# Designing a minibinder for serine/threonine-protein kinase 25 from Myxobolidae

Target sequence: MGPIAETCCQTLIRDCLRGLNYLHMNMKIHRDIKCANILLSDIGDVKLADFGVAGHLTATCNKRSTFVGTPYWMAPEVIKEEEYGTNVDIWSLGISAIEMVDTEPPHYDKHPMQSLLLIAKNNPPAPKNTKISDAFKEFIALCLTKDPAEVFHA

Starting binder: LRRLREEEEERSRRDERELRESLEELKGDDPEELFRFLMIMLRYLIRSDIDEVTDELAEIIFEFFMDTRDRFSDRDREEILDLFRRYRRKRE

Computed backbone of the complex, before any changes:
Amino acid sequence: MGPIAETCCQTLIRDCLRGLNYLHMNMKIHRDIKCANILLSDIGDVKLADFGVAGHLTATCNKRSTFVGTPYWMAPEVIKEEEYGTNVDIWSLGISAIEMVDTEPPHYDKHPMQSLLLIAKNNPPAPKNTKISDAFKEFIALCLTKDPAEVFHA
Amino acid sequence: LRRLREEEEERSRRDERELRESLEELKGDDPEELFRFLMIMLRYLIRSDIDEVTDELAEIIFEFFMDTRDRFSDRDREEILDLFRRYRRKRE
């Protein structure tokens, strides 16, 4: 699968942010934001209905995959088992944006356990794709900060 | 195919080499950080589907722990050993 065009990425991310904003206003955290879950929700109209409506199914299906092979999208504070809030979903959205333009999340060539160490220890990653706009790079960088107070409106 | 088996073996050796390199880098961290990262790695392995790859990685982590165990308190050593025991029980 090739990289997703930036305009399509913007649409997908905007719809995800609306869904996340709704969940976060209701004090809920999704915890499994990644391209597979964004792209499986609805063709042409991204929704987070998998949370809420498919909560049991999402927990059952993602519980095993989250434990087995999905550390690449985890926020550092989740990995470190520190206190965390709704900002962990914003981190995972930033990683998903990198995945959309790079075709894989950071550290995907590494064993999942190795990626845990890299995420927890290193500075936030940046996309490798040099053809995306500076605004999109800045959006990704903001998602990958530890300050959740400044959620940008797309 | 025989080529697929050779590719899996090569990938496993690469994963083991990279883990050893990361552990060598961790030796430079203070004992509290070293403890934290060992616990992160072991908790991940316990949660994962156990196979030959995770067994090899667990063995490498155990060797590293034994080489560095003098840097930990008795309490921290026992916590690490408890996770190795949990891994062994799940492995069965």

All structures and effects on binding described here are computed predictions, not laboratory measurements.

## Round 1

The binder takes four swaps: S22A, Y44R, L45D and L57V. S22 hydrogen-bonds to target Q114, Y44 lies against target P112, M113 and L116, and both leucines touch M113, with L57 also reaching target H111.

The modelled interface deteriorates sharply, leaving no reliable placement for the binder. Putting two charges against a largely nonpolar patch is the likeliest cause.

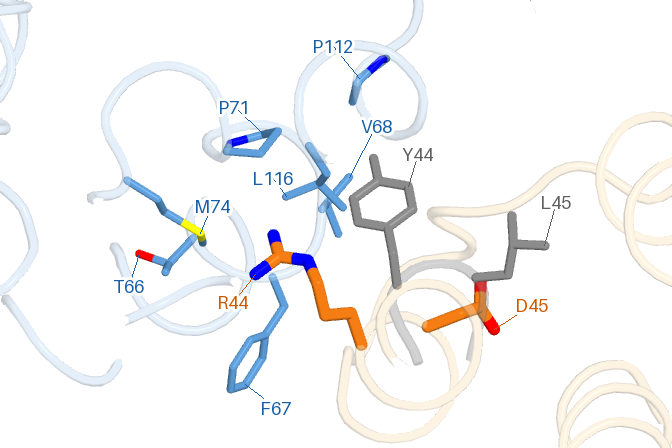
Y44R and L45D, overlaid on the earlier pose near target P112 and L116, with old side chains gray, new ones orange and target residues blue. In every panel, a dashed line is a polar contact in that particular model; the text goes by what most predictions agree on, which may be fewer bonds.

## Round 2

Next come E18R, D29E, F37I and Y44N. Binder E18 and D29 form salt bridges with target K110 and K121 respectively, F37 covers target L117 and A120, and Y44 occupies the patch around M113.

Again the modelled interface deteriorates badly, and the pose is uncertain. Asparagine probably cannot replace tyrosine's broad ring, while arginine at 18 could repel the target's lysine.

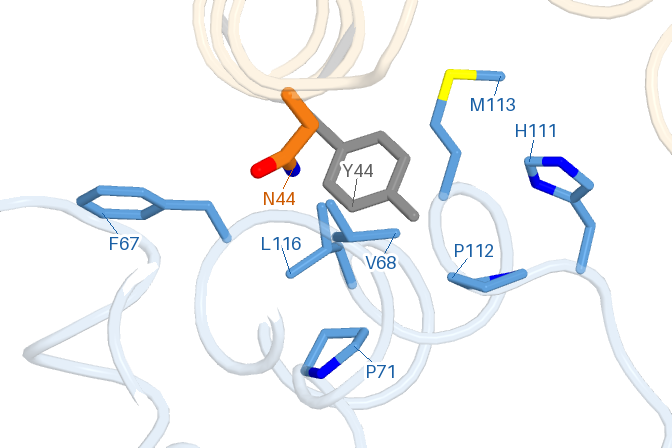
Y44N, overlaid on the earlier pose beside target P112, M113 and L116.

## Round 3

This round combines R14M, D15R, R43Q and I61L. R14 hydrogen-bonds to the backbone of target D109, D15 touches target H111, R43 pairs with target E81, and I61, on the third helix, meets target M113.

The modelled interface deteriorates, with no trustworthy pose. Losing the R43 salt bridge may contribute, but the four effects cannot be separated.

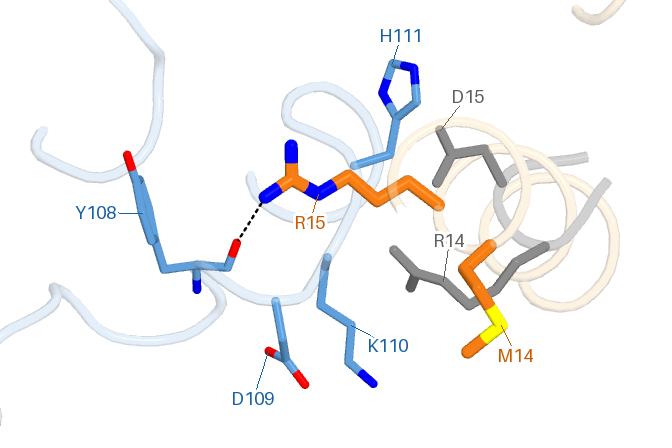
D15R and R14M near target D109, K110 and H111.

## Round 4

The swaps are E18Q, S22T, F37G and E52D. The first three alter the partners of target K110, Q114 and L117/A120; E52 sits in a binder loop without a steady contact.

The modelled interface improves, and this becomes the baseline. Q18, T22 and G37 only graze the target and D52 has no lasting contact, but binder I40 now reaches target L117. Removing the phenylalanine may let the second helix settle differently, though the contacts hardly explain the gain.

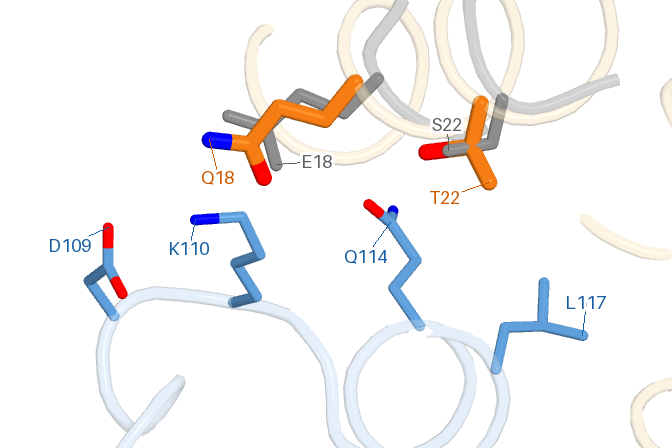
E18Q and S22T with target D109, K110, Q114 and L117.

## Round 5

R14N, T22Y, M41I and V53T go in together. Binder M41 rests on target M113 and L117; the others brush the target, R14 at D109, T22 at Q114 and L117, and V53 at H111.

The modelled interface deteriorates steeply, and no dependable pose emerges. Tyrosine may be too bulky where serine and threonine fit, and branched isoleucine may sit poorly at 41.

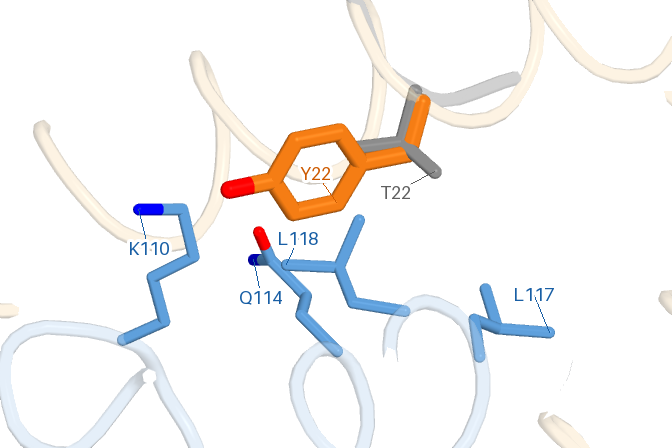
T22Y, overlaid on the earlier pose near target Q114, L117 and L118.

## Round 6

Here the swaps are R14E, L19Y, R36A and R43P. R14 skims target D109, L19 contacts target M113 and Q114, R36 lies against target K80, and R43 bridges to target E81.

A large deterioration of the modelled interface follows, with the binder's position unresolved. Proline is an obvious suspect, since it removes the charge pair and tends to disrupt a helix.

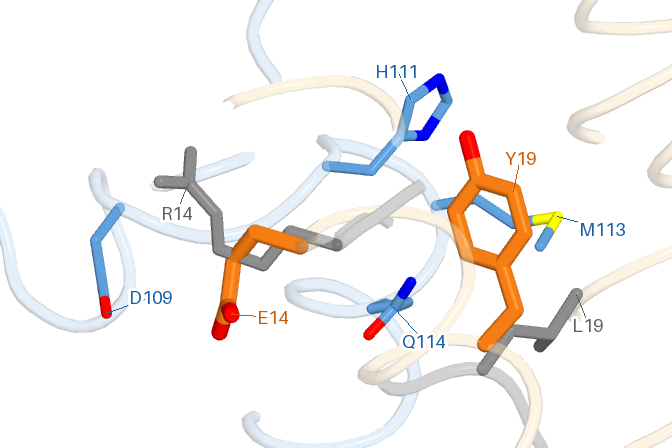
L19Y and R14E, overlaid on the earlier pose near target D109, M113 and Q114.

## Round 7

This set is Q18R, L19V, R43P and L57F. Q18 lightly touches target D109, K110 and Q114, L19 meets target M113 and Q114, R43 pairs with target E81, and L57 rests on target H111.

The modelled interface deteriorates, and the pose is again unreliable. Both the helix proline and an arginine near target K110 are plausible liabilities.

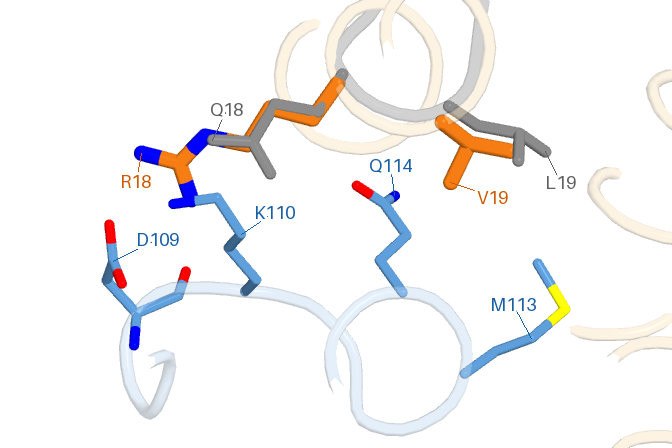
Q18R and L19V, overlaid on the earlier pose beside target K110, M113 and Q114.

## Round 8

E8R accompanies R47Y. Binder E8 has no steady target contact, while R47, on the second helix, forms a salt bridge with target E81 in the baseline.

The modelled interface improves, and both swaps are kept. Y47 lies against target F67, whereas R8 stays uninvolved. Aromatic packing is the likelier explanation, especially as binder R43 can still pair with E81, but an indirect effect of R8 remains possible.

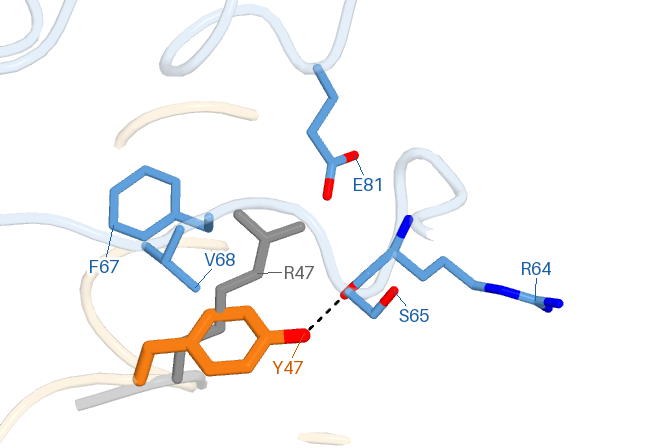
R47Y with target R64, F67 and E81.

## Round 9

Now come Q18Y, D29G, Y47H and L57Y. Q18 makes a backbone hydrogen bond with target Q114, D29 pairs with target K121, Y47 covers target F67, and L57 grazes target H111 and M113.

The modelled interface deteriorates. Y18 touches target H111 and Q114, H47 still meets F67, and binder R43 and R86 gain contacts with target K80 and E81 respectively. However, G29 and Y57 hold nothing steadily, and binder I61 leaves M113; these losses may outweigh the gains.

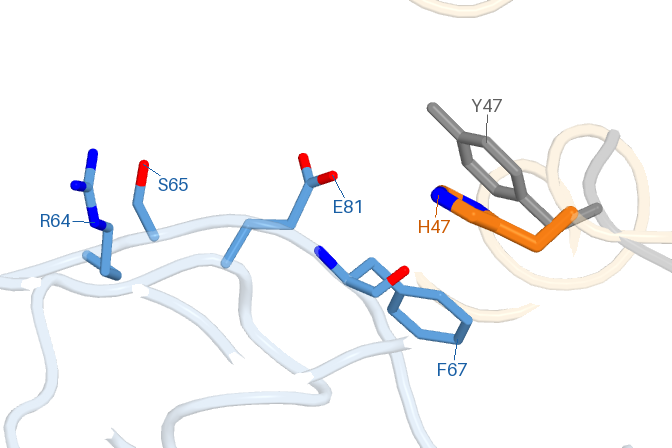
Y47H beside target R64, F67 and E81.

## Round 10

L19F is paired with I40N. Binder L19 now only brushes target M113 and Q114, while I40 nestles among target I79, L116 and L117.

The modelled interface deteriorates severely, without a credible pose. A polar amide among three aliphatic side chains probably costs the most, although phenylalanine could also crowd position 19.

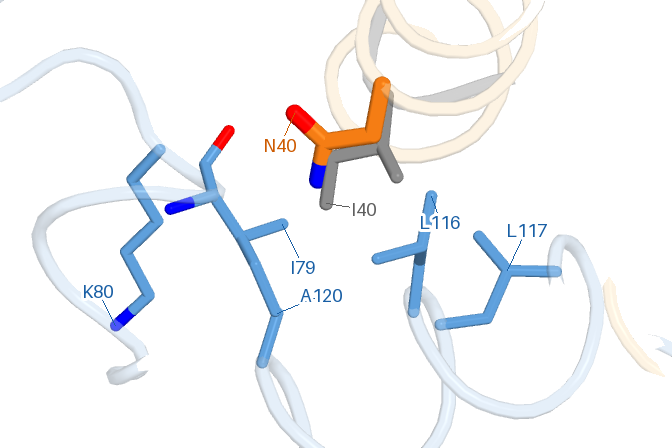
I40N near target I79, L116 and L117.

## Round 11

The binder receives R36K, L45F and Y47E. R36 touches target K80 despite their like charges, L45 contacts target M113, and Y47 lies on target F67.

The deterioration of the modelled interface is large. F45 and E47 keep their partners, but K36 has no steady contact and binder Y44 loses its contact with target H111. Glutamate is likely a poor companion for F67's ring, and phenylalanine at 45 may disturb its neighbour.

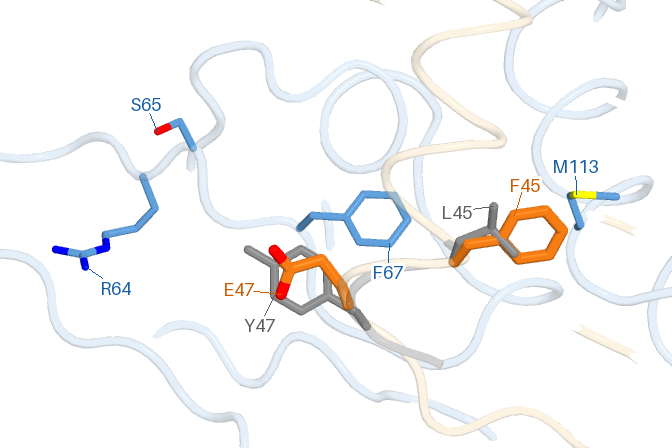
Y47E and L45F with target F67 and M113.

## Round 12

This round tries D15Y, D29E and Y44M. D15 touches target H111, D29 pairs with target K121, and Y44 spans target H111, P112, M113 and L116.

The modelled interface deteriorates greatly. Y15 and E29 preserve their contacts, and M44 loses only H111. That modest change does not fully explain the result, though flexible methionine may fill the site less well than a rigid ring.

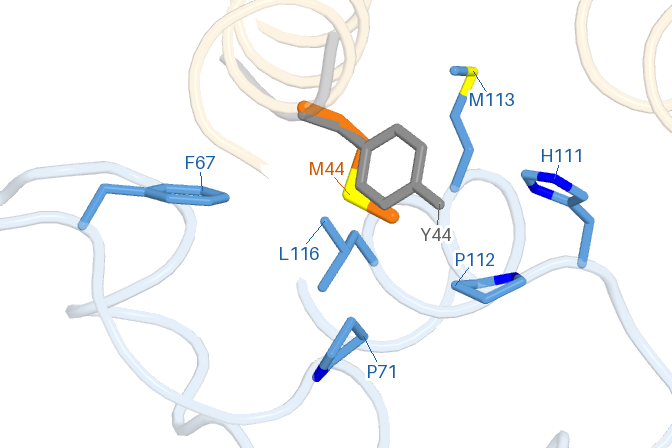
Y44M among target H111, P112, M113 and L116.

## Round 13

The swaps are Y44F, L45F, Y47A and I61S. Y44 covers target H111, P112, M113 and L116, L45 and I61 both meet M113, and Y47 rests on target F67.

Once more the modelled interface deteriorates heavily. F44, F45 and A47 retain their partners, while S61 loses contact. Shrinking 47 and 61 probably strips away useful nonpolar surface, so the missing hydroxyl at 44 cannot be singled out.

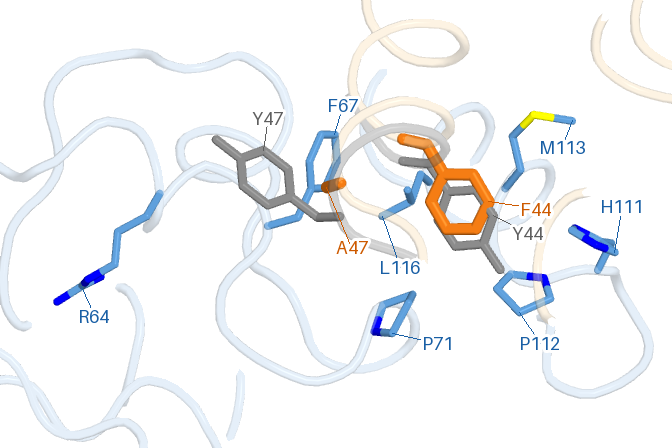
Y44F and Y47A with target F67, P112, M113 and L116.

## Round 14

D29W, I40L, R43Y and L45F are combined. D29 and R43 form salt bridges with target K121 and E81, with R43 also touching target F67. I40 contacts target I79, L116 and L117, and L45 meets target M113.

The modelled interface deteriorates by a wide margin. W29 lies against K121, L40 adds F67, Y43 keeps only F67, and F45 stays on M113. New contacts appear elsewhere, including binder E33 with K121, but apparently cannot offset the two lost salt bridges or the bulk at 45.

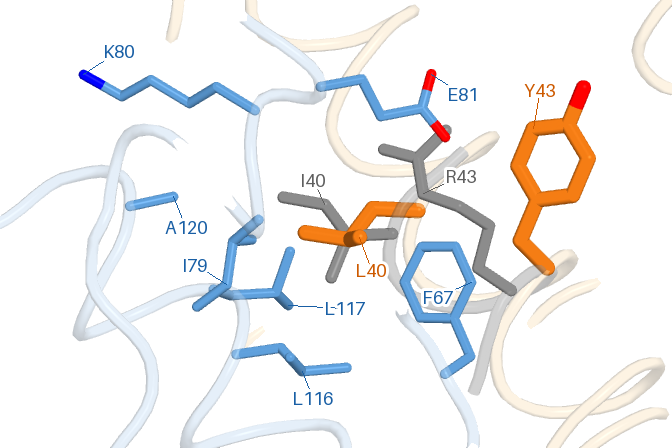
I40L and R43Y near target F67, I79, E81 and L116.

## Round 15

This set comprises Q18E, D29E, L45M and L81E. Q18 has its backbone hydrogen bond with target Q114, D29 pairs with target K121, and L45 touches target M113. Binder L81, on the fourth helix, has no steady contact.

The modelled interface improves, giving a new baseline. E18 keeps the hydrogen bond and restores the original salt bridge with target K110, a plausible source of the gain. E29 retains K121, M45 only grazes M113, and binder E81 remains uninvolved, while binder Y44 loses target H111.

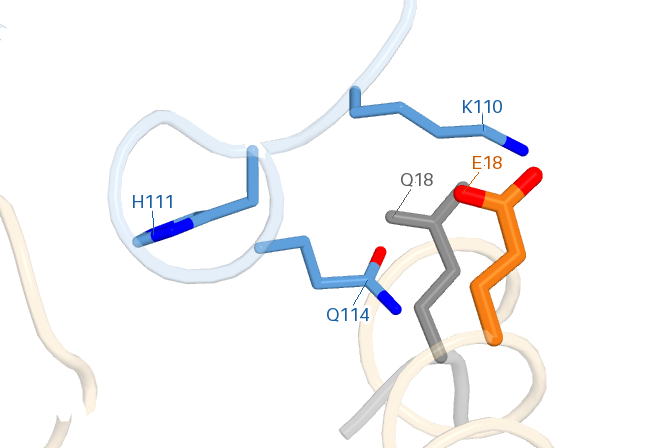
Q18E with target K110, H111 and Q114.

## Round 16

The swaps are R3S, R36E and M41A. Binder R3 has no steady contact, R36 sits against the like-charged target K80, and M41 touches target M113 and L117.

The modelled interface improves, and all three are kept. S3 stays uninvolved, A41 retains M113, and E36 lies against K80, though near the acidic target E82. Binder T22 and M45 now rest on L117 and M113, and R43 hydrogen-bonds to the backbone of target I79, while E29 loses its salt bridge. Relieving repulsion at K80 and trimming 41 may allow a closer fit.

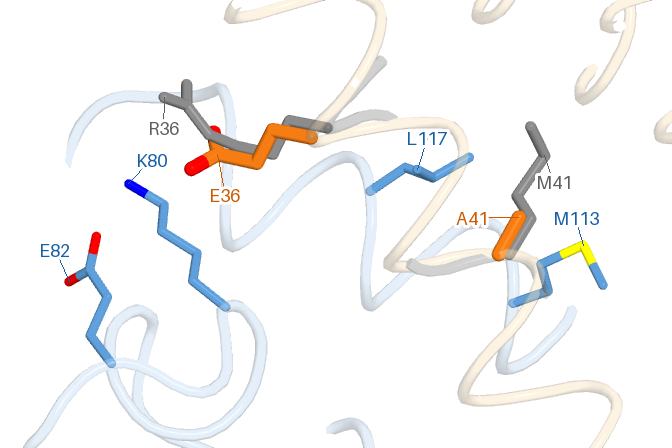
M41A and R36E with target K80, E82, M113 and L117.

## The design and its lessons

The best design is that of round 16, which carries forward rounds 4, 8 and 15, with position 18 back at glutamate. Its modelled interface is confidently placed and much improved over the start.

Final binder: LRSLREEREERSRRDERELRETLEELKGEDPEELFEGLMIALRYMIYSDIDDVTDELAEIIFEFFMDTRDRFSDRDREEIEDLFRRYRRKRE

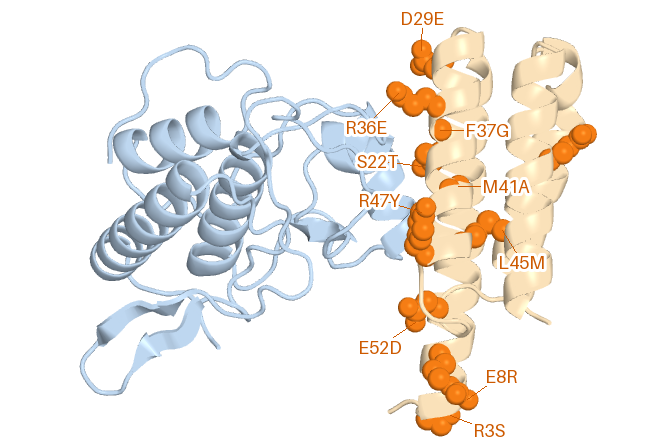
The whole final complex, with the target pale blue, the binder pale orange and side chains that differ from the start as orange spheres.

No swap was tested alone, so these preferences are inferences. The predictions favor a nonpolar core on the binder's second helix: I40 against target I79, L116 and L117, Y44 across target P71, P112, M113 and L116, and Y47 on target F67. Binder L19, A41, M45, V53 and I61 surround target M113, while D15, D52 and L57 meet target H111. Small side chains suit binder positions 22, 37 and 41.

Around this core, the predictions favor complementary charges: binder R43 with target E81, and binder E18, E25 and E36 by target K110, K121 and K80 respectively. They argue against polar or charged replacements at binder positions 40 and 44, aromatic bulk at 19, 22, 45 and 57, arginine at 18, and giving up R43, particularly for proline.